User: The target is a bacterial cupin: MRRVVTGHDSAGNSIIVSDGQPARAHHFSSFPGFSSTVAWSTDPAQPVSVTGDDPAPGVPSLLPAVGETRLIILTLPPDSTMAEPTFDGPGYVAEQLAHSPGLAETFEPNGMHRTPTIDYTLVLDGDVTLELDNEVTTDLHPGDLVVQNATRHAWRNRSGRTVTLAAILIGTKQEN
The starting design is an 80-residue minibinder: MKIKIKKLSKEEIKKLRKKFAEKFAKFIIKKEFTSKDWTKEDYLEFAKLVKSAIPQMKEKGKLTEEEMQNALKSLEKMLN

Co-folded model of the target and the binder:
Amino acid sequence: MRRVVTGHDSAGNSIIVSDGQPARAHHFSSFPGFSSTVAWSTDPAQPVSVTGDDPAPGVPSLLPAVGETRLIILTLPPDSTMAEPTFDGPGYVAEQLAHSPGLAETFEPNGMHRTPTIDYTLVLDGDVTLELDNEVTTDLHPGDLVVQNATRHAWRNRSGRTVTLAAILIGTKQEN
Amino acid sequence: MKIKIKKLSKEEIKKLRKKFAEKFAKFIIKKEFTSKDWTKEDYLEFAKLVKSAIPQMKEKGKLTEEEMQNALKSLEKMLN
């Protein structure tokens, strides 16, 4: 994925500070075709970097604290990949814990998770099913937008193709 | 309350890996997955498998030392 980052020169003019690959992307060896990219993050307690310095390598948790954001790009292989006799479920979770700290801990083994976040999720490519509680589902296509209000959910790829999602997670206060 | 995980023998690892591979395959093949939660025992057994897998992945060169330590730390956080 191409990422263009803007910033400022020493005179304060707007410039392109980077144009290339996101620095923090991981392709899962335990789940071929699954990838996760931390494309950007924000922290409201820190000044915005006017030089466009890349925060992603230093992000300690993919779960944003209150007011923080995470821009995450996911590729999801077909769900049938997990039904193969060689699928390494424990290895996949180990790999998630290593590369997706903060979020990995929120997942149930069935792929459902809930976070204290508002999520803006766009389907960039492929077809995906959103699953909620009580087996409520909806099918989504490229260009569709999902707004998640701290909702327990799973992404299901019941197609024969890779799905690409862009998600912006916004940290919110937990109710009660 | 913290959950303490005992080390698994090689035979126990093999048995549990087969058990959970079958659980995941049944979930995927049915496509009519209901939100049936795993039992508390299932979660504990699976956590033992994940704990054993982390150092094995480092040994196989699939995780660095730092990544392994972070994964172990995150696993403790998940269990508490």
Where do they meet?

Reply: Binder helices 2 and 3 cover a target helix running from Gly89 to His99. Binder helix 1 rests against target Asp79, Met82 and Ala83, and the following loop reaches target Pro109 and Asn110. Nothing here is measured: all structures and effects on binding are computed.

User: Take the starting design as the reference. How would a candidate with Ala25Lys, Ala53Val, Leu63Phe and Ala71Leu compare in affinity?

Reply: Its predicted affinity is far lower. Phe63 and Leu71 gain contact with target Ala94, and Val53 stays on target Pro90, but binder Phe27, Ile28 and Phe46 each lose a contact. Extra bulk against the target helix may shift the binder.

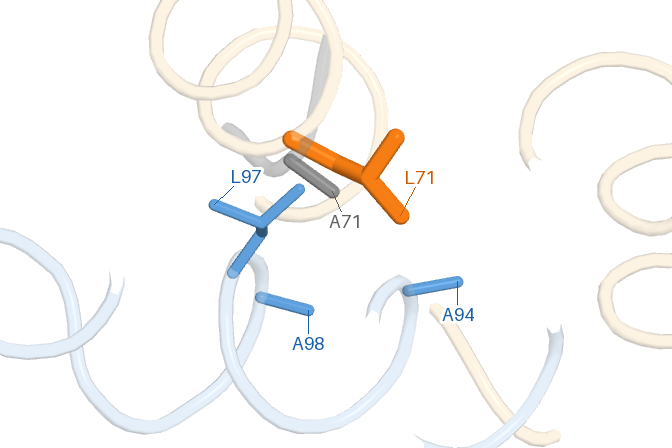
Ala71Leu beside target Ala94, Leu97 and Ala98, with the old side chain gray, the new one orange and target residues blue. The close-ups each come from a single predicted structure, whose polar contacts are dashed; only those that persist from model to model count as bonds in the text.

User: If we make Ala25Lys, Ile28Val, Asp37Gly and Lys77Arg, do we lose affinity?

Reply: No, we are predicted to gain it. Lys25 settles against target Ala83, Val28 adds target Ser80, and Arg77 forms a salt bridge with target Glu105, which lysine only grazed. Position 37 has no lasting contact either way, while binder Phe24 gains target Phe87. No mutation can be credited alone, and all four enter the new reference.

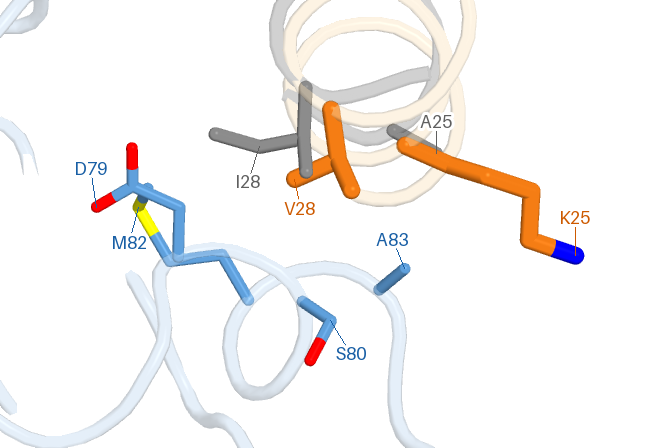
Ile28Val and Ala25Lys with target Asp79, Ser80, Met82 and Ala83.

User: Do Phe24Lys and Val28Lys make the association less stable?

Reply: Yes, much less stable in the model. Lys24 trades ring packing on target Phe87 and Gly89 for hydrogen bonds to the backbone of target Met82 and Glu84. Lys28 loses the patch that valine covered. The new bonds apparently cannot replace the nonpolar packing.

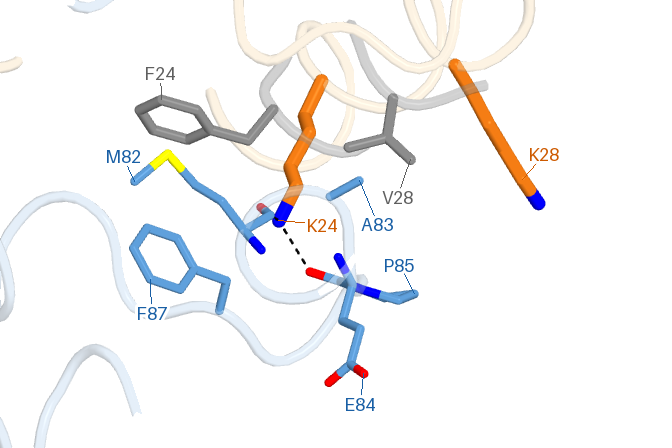
Phe24Lys and Val28Lys near target Met82, Glu84 and Phe87, with the old binder laid onto the new pose.

User: Where does a candidate with Phe46Arg, Lys58Leu, Ala71Val and Ser74Asn stand?

Reply: Far behind the reference in predicted binding, with no reliable placement on the target. In the reference, Phe46 lies on target Gly89, Pro90 and Val93. That nonpolar surface probably suits arginine poorly, though the other mutations may contribute.

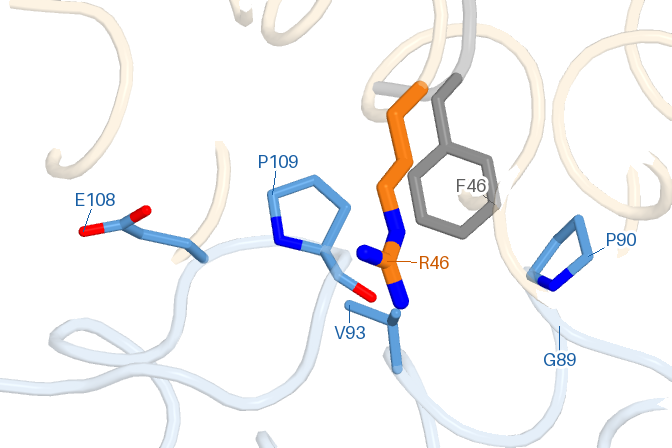
Phe46Arg with target Gly89, Pro90 and Val93.

User: What happens to binding with Lys25Phe and Phe27Lys?

Reply: It is predicted to drop sharply. Position 25 loses target Ala83, position 27 loses target Met82 and Arg156, and binder Val28 slips off target Asp79 and Ser80. The swap preserves composition, so the placement of ring and charge seems to matter.

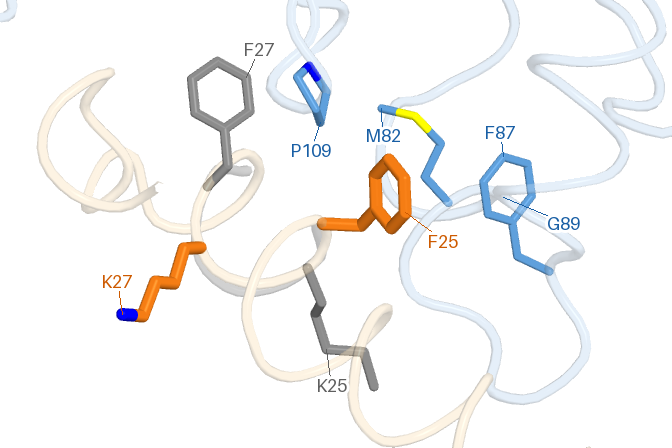
Lys25Phe and Phe27Lys near target Met82, Phe87 and Pro109, with the old binder laid onto the new pose.

User: Imagine the reference with Lys25Met, Ala53Asp, Ile54Leu and Arg77Tyr. How would its affinity compare?

Reply: It is expected to be far lower, and the bound arrangement is uncertain. Tyrosine cannot keep the salt bridge to target Glu105, and aspartate puts a charge where Ala53 touched target Pro90. Either could be costly.

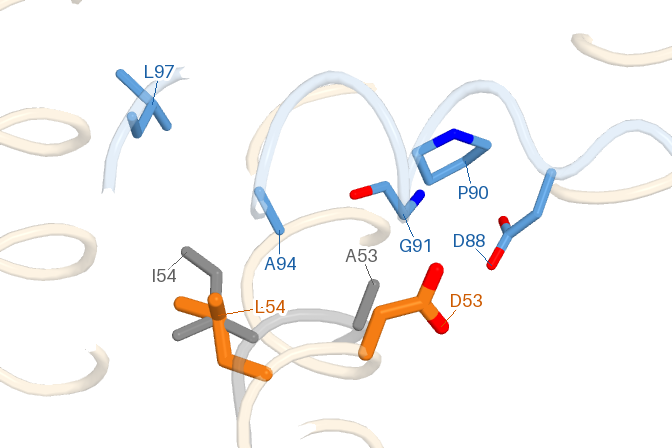
Ala53Asp and Ile54Leu with target Asp88, Pro90 and Ala94.

User: Do we lose affinity with Asn70Thr and Leu75Glu?

Reply: No, predicted affinity is about the same. Asn70 only brushed target Leu97, whereas Thr70 meets target Ala98 and Pro101. Glu75 keeps leucine's contact with target Leu97, perhaps through its methylene groups. The mutations may be neutral or may offset each other, and neither is carried forward.

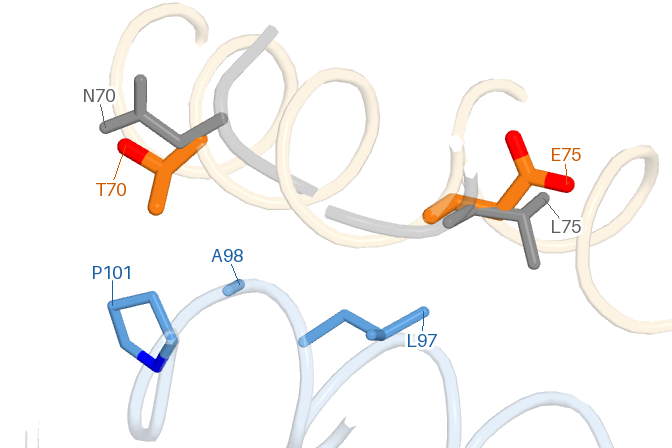
Asn70Thr and Leu75Glu with target Leu97, Ala98 and Pro101.

User: Do Tyr43Arg, Phe46Asn, Asn70Leu and Ala71Tyr destabilize the association?

Reply: Yes, it is computed to be far less stable, with no dependable pose. The rings that covered target Pro109 and Pro90 are gone, and tyrosine may crowd the spot where Ala71 met target Leu97 and Ala98.

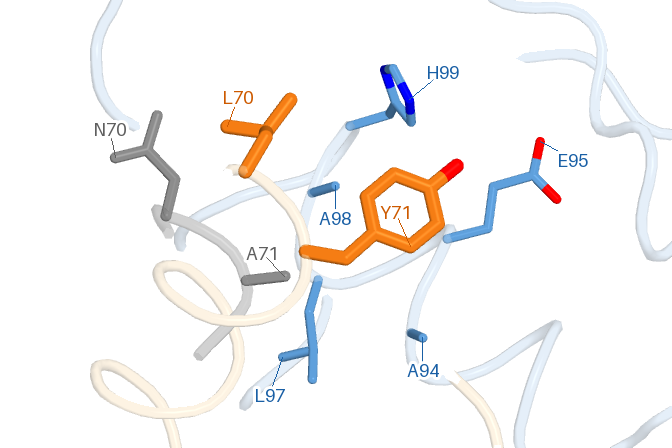
Ala71Tyr and Asn70Leu with target Ala94, Leu97 and Ala98.

User: Where does Ile54Val with Met57Thr stand against the reference?

Reply: Far behind in predicted binding, and the model cannot place it confidently. Ile54 touched target Ala94, and Met57 reached target Gly91 and Glu95. Both replacements are shorter and may leave that helix face poorly covered.

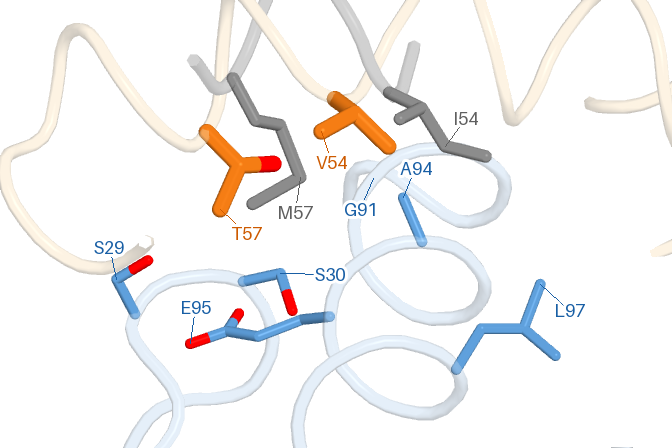
Met57Thr and Ile54Val with target Gly91, Ala94 and Glu95.

User: What happens to binding with Arg17Tyr, Phe24Lys, Phe46His and Ile54Phe?

Reply: It likely falls steeply, and the prediction yields no trustworthy pose. This candidate removes the arginine paired with target Asp88, replaces the phenylalanines on target Phe87 and Pro90 with more polar residues, and adds bulk by target Ala94. Their effects cannot be separated.

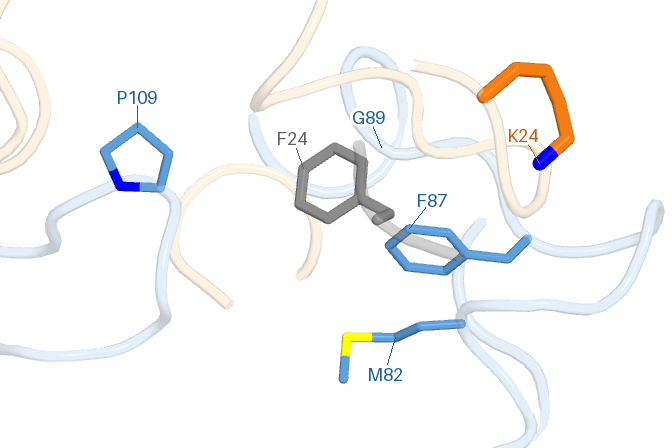
Phe24Lys near target Phe87 and Gly89, with the candidate laid onto the reference pose.

User: Imagine Phe24Met, Phe33Leu, Phe46Tyr and Ile54Phe together. How would affinity compare?

Reply: Modelled affinity is far lower, and the placement is unclear. Phe33 only skimmed target Glu131 and Arg156, but the other three residues lay on the target between Phe87 and Ala94. The replacements remain largely hydrophobic, which suggests that shape matters too.

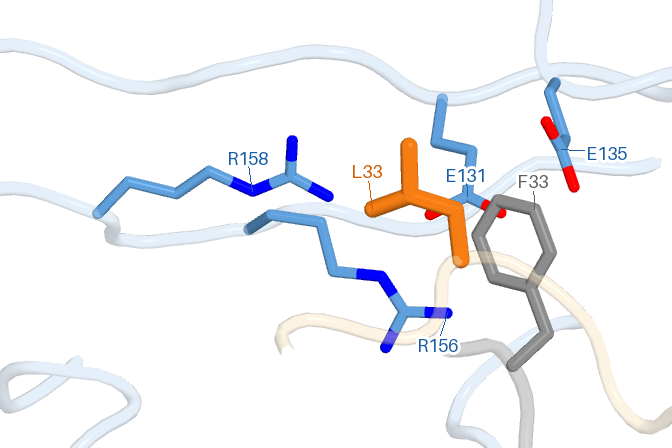
Phe33Leu near target Glu131 and Arg156, with the candidate laid onto the reference pose.

User: If we make Ile54Trp and Ala71Lys, do we lose affinity?

Reply: Yes, predicted affinity falls greatly, with no convincing pose. Ile54 and Ala71 faced target Ala94, Leu97 and Ala98, a nonpolar patch that may lack room for tryptophan and a partner for lysine's charge.

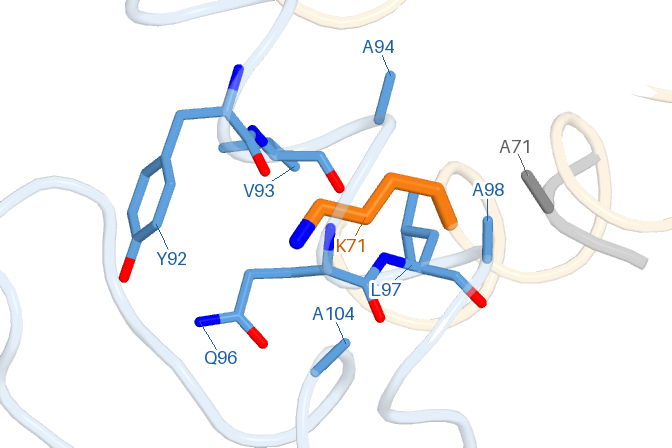
Ala71Lys near target Ala94, Leu97 and Ala98, with the candidate laid onto the reference pose.

User: Do Phe46Leu, Leu49Met, Val50Lys and Ala53Lys make the association less stable?

Reply: Yes, far less stable by prediction, and the new contacts are uncertain. All four original residues surround target Pro90. Burying lysines there would probably strip water from their charges without compensation.

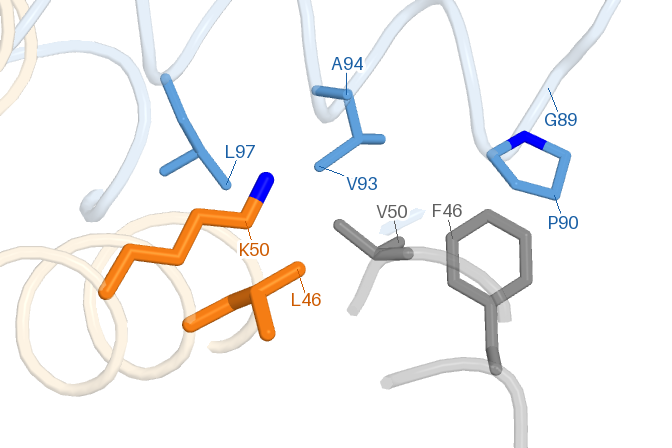
Val50Lys and Phe46Leu near target Pro90 and Val93, with the candidate laid onto the reference pose.

User: Where does a candidate with Val28Arg and Thr34Leu stand?

Reply: Far behind the reference in computed binding. Arg28 keeps target Ser80 and Ala83 but loses Asp79 and Met82, while position 34 trades a faint contact with target Asn110 for one with Arg156. As with Lys28, a long charged side chain seems to fit worse than valine.

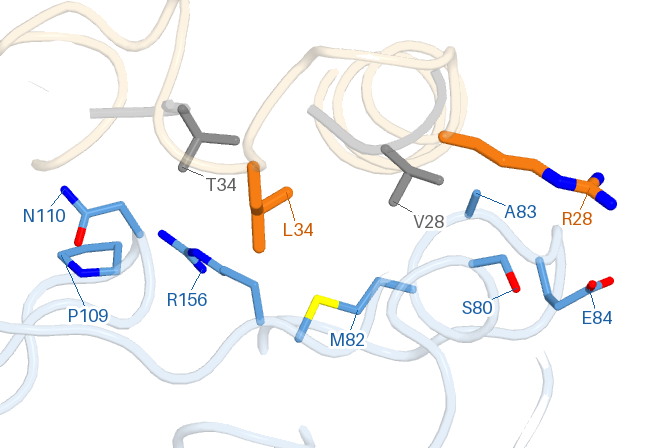
Val28Arg and Thr34Leu with target Ser80, Ala83, Asn110 and Arg156.

User: What happens to binding with Ser35Asn and Asn70Gln?

Reply: It is predicted to go up, making this candidate the reference. Ser35 hardly reached the target, whereas Asn35 hydrogen-bonds to target Glu108 and the backbone of Asn110. Nearby, binder Phe27 gains target Pro109, and the backbone of binder Phe33 bonds to target Asn110. Gln70 reaches target Ala98 and Pro101. Thr70 did so too without a net gain, which hints that the loop matters more, but neither mutation is tested alone.

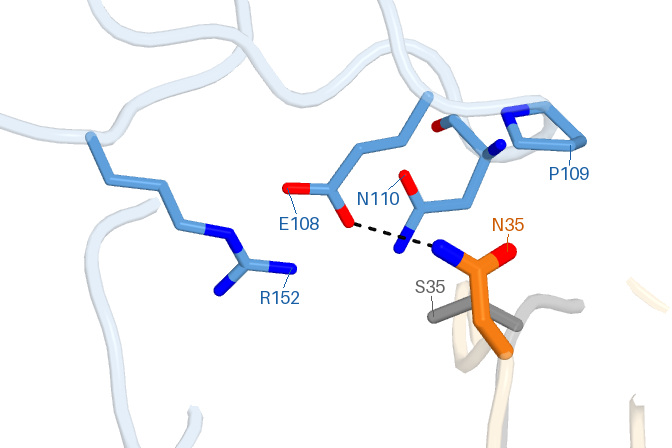
Ser35Asn with target Glu108, Pro109 and Asn110.

User: Which design is best overall?

Reply: The one carrying Ala25Lys, Ile28Val, Ser35Asn, Asp37Gly, Asn70Gln and Lys77Arg. It is predicted to bind far better than the start, with a confidently modelled interface. Its sequence is: MKIKIKKLSKEEIKKLRKKFAEKFKKFVIKKEFTNKGWTKEDYLEFAKLVKSAIPQMKEKGKLTEEEMQQALKSLERMLN

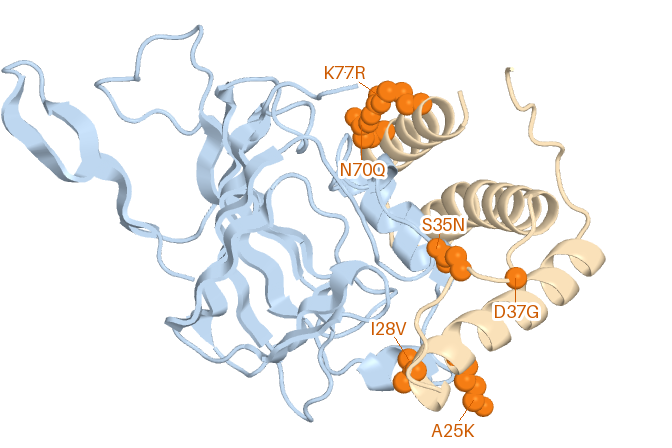
The final complex, with the target pale blue, the binder pale orange and side chains that differ from the start as orange spheres.

User: What does this target want from a binder?

Reply: The predictions favor a closely fitted nonpolar face on the target helix: binder Phe46, Leu49, Val50 and Ala53 around target Pro90, Ile54 and Met57 by target Ala94 and Gly91, and a small Ala71 against target Leu97 and Ala98. In binder helix 1, they favor rings at 24 and 27 and a compact valine at 28.

Around that core, they favor polar partners for the target's acidic residues: binder Arg17 for Asp88, Arg77 for Glu105 and Asn35 for Glu108. They disfavor charge at binder positions 24, 27, 28, 46, 50 and 53, extra bulk at 71, and reshaping 54. Because the mutations come in groups, each single-position preference remains an inference.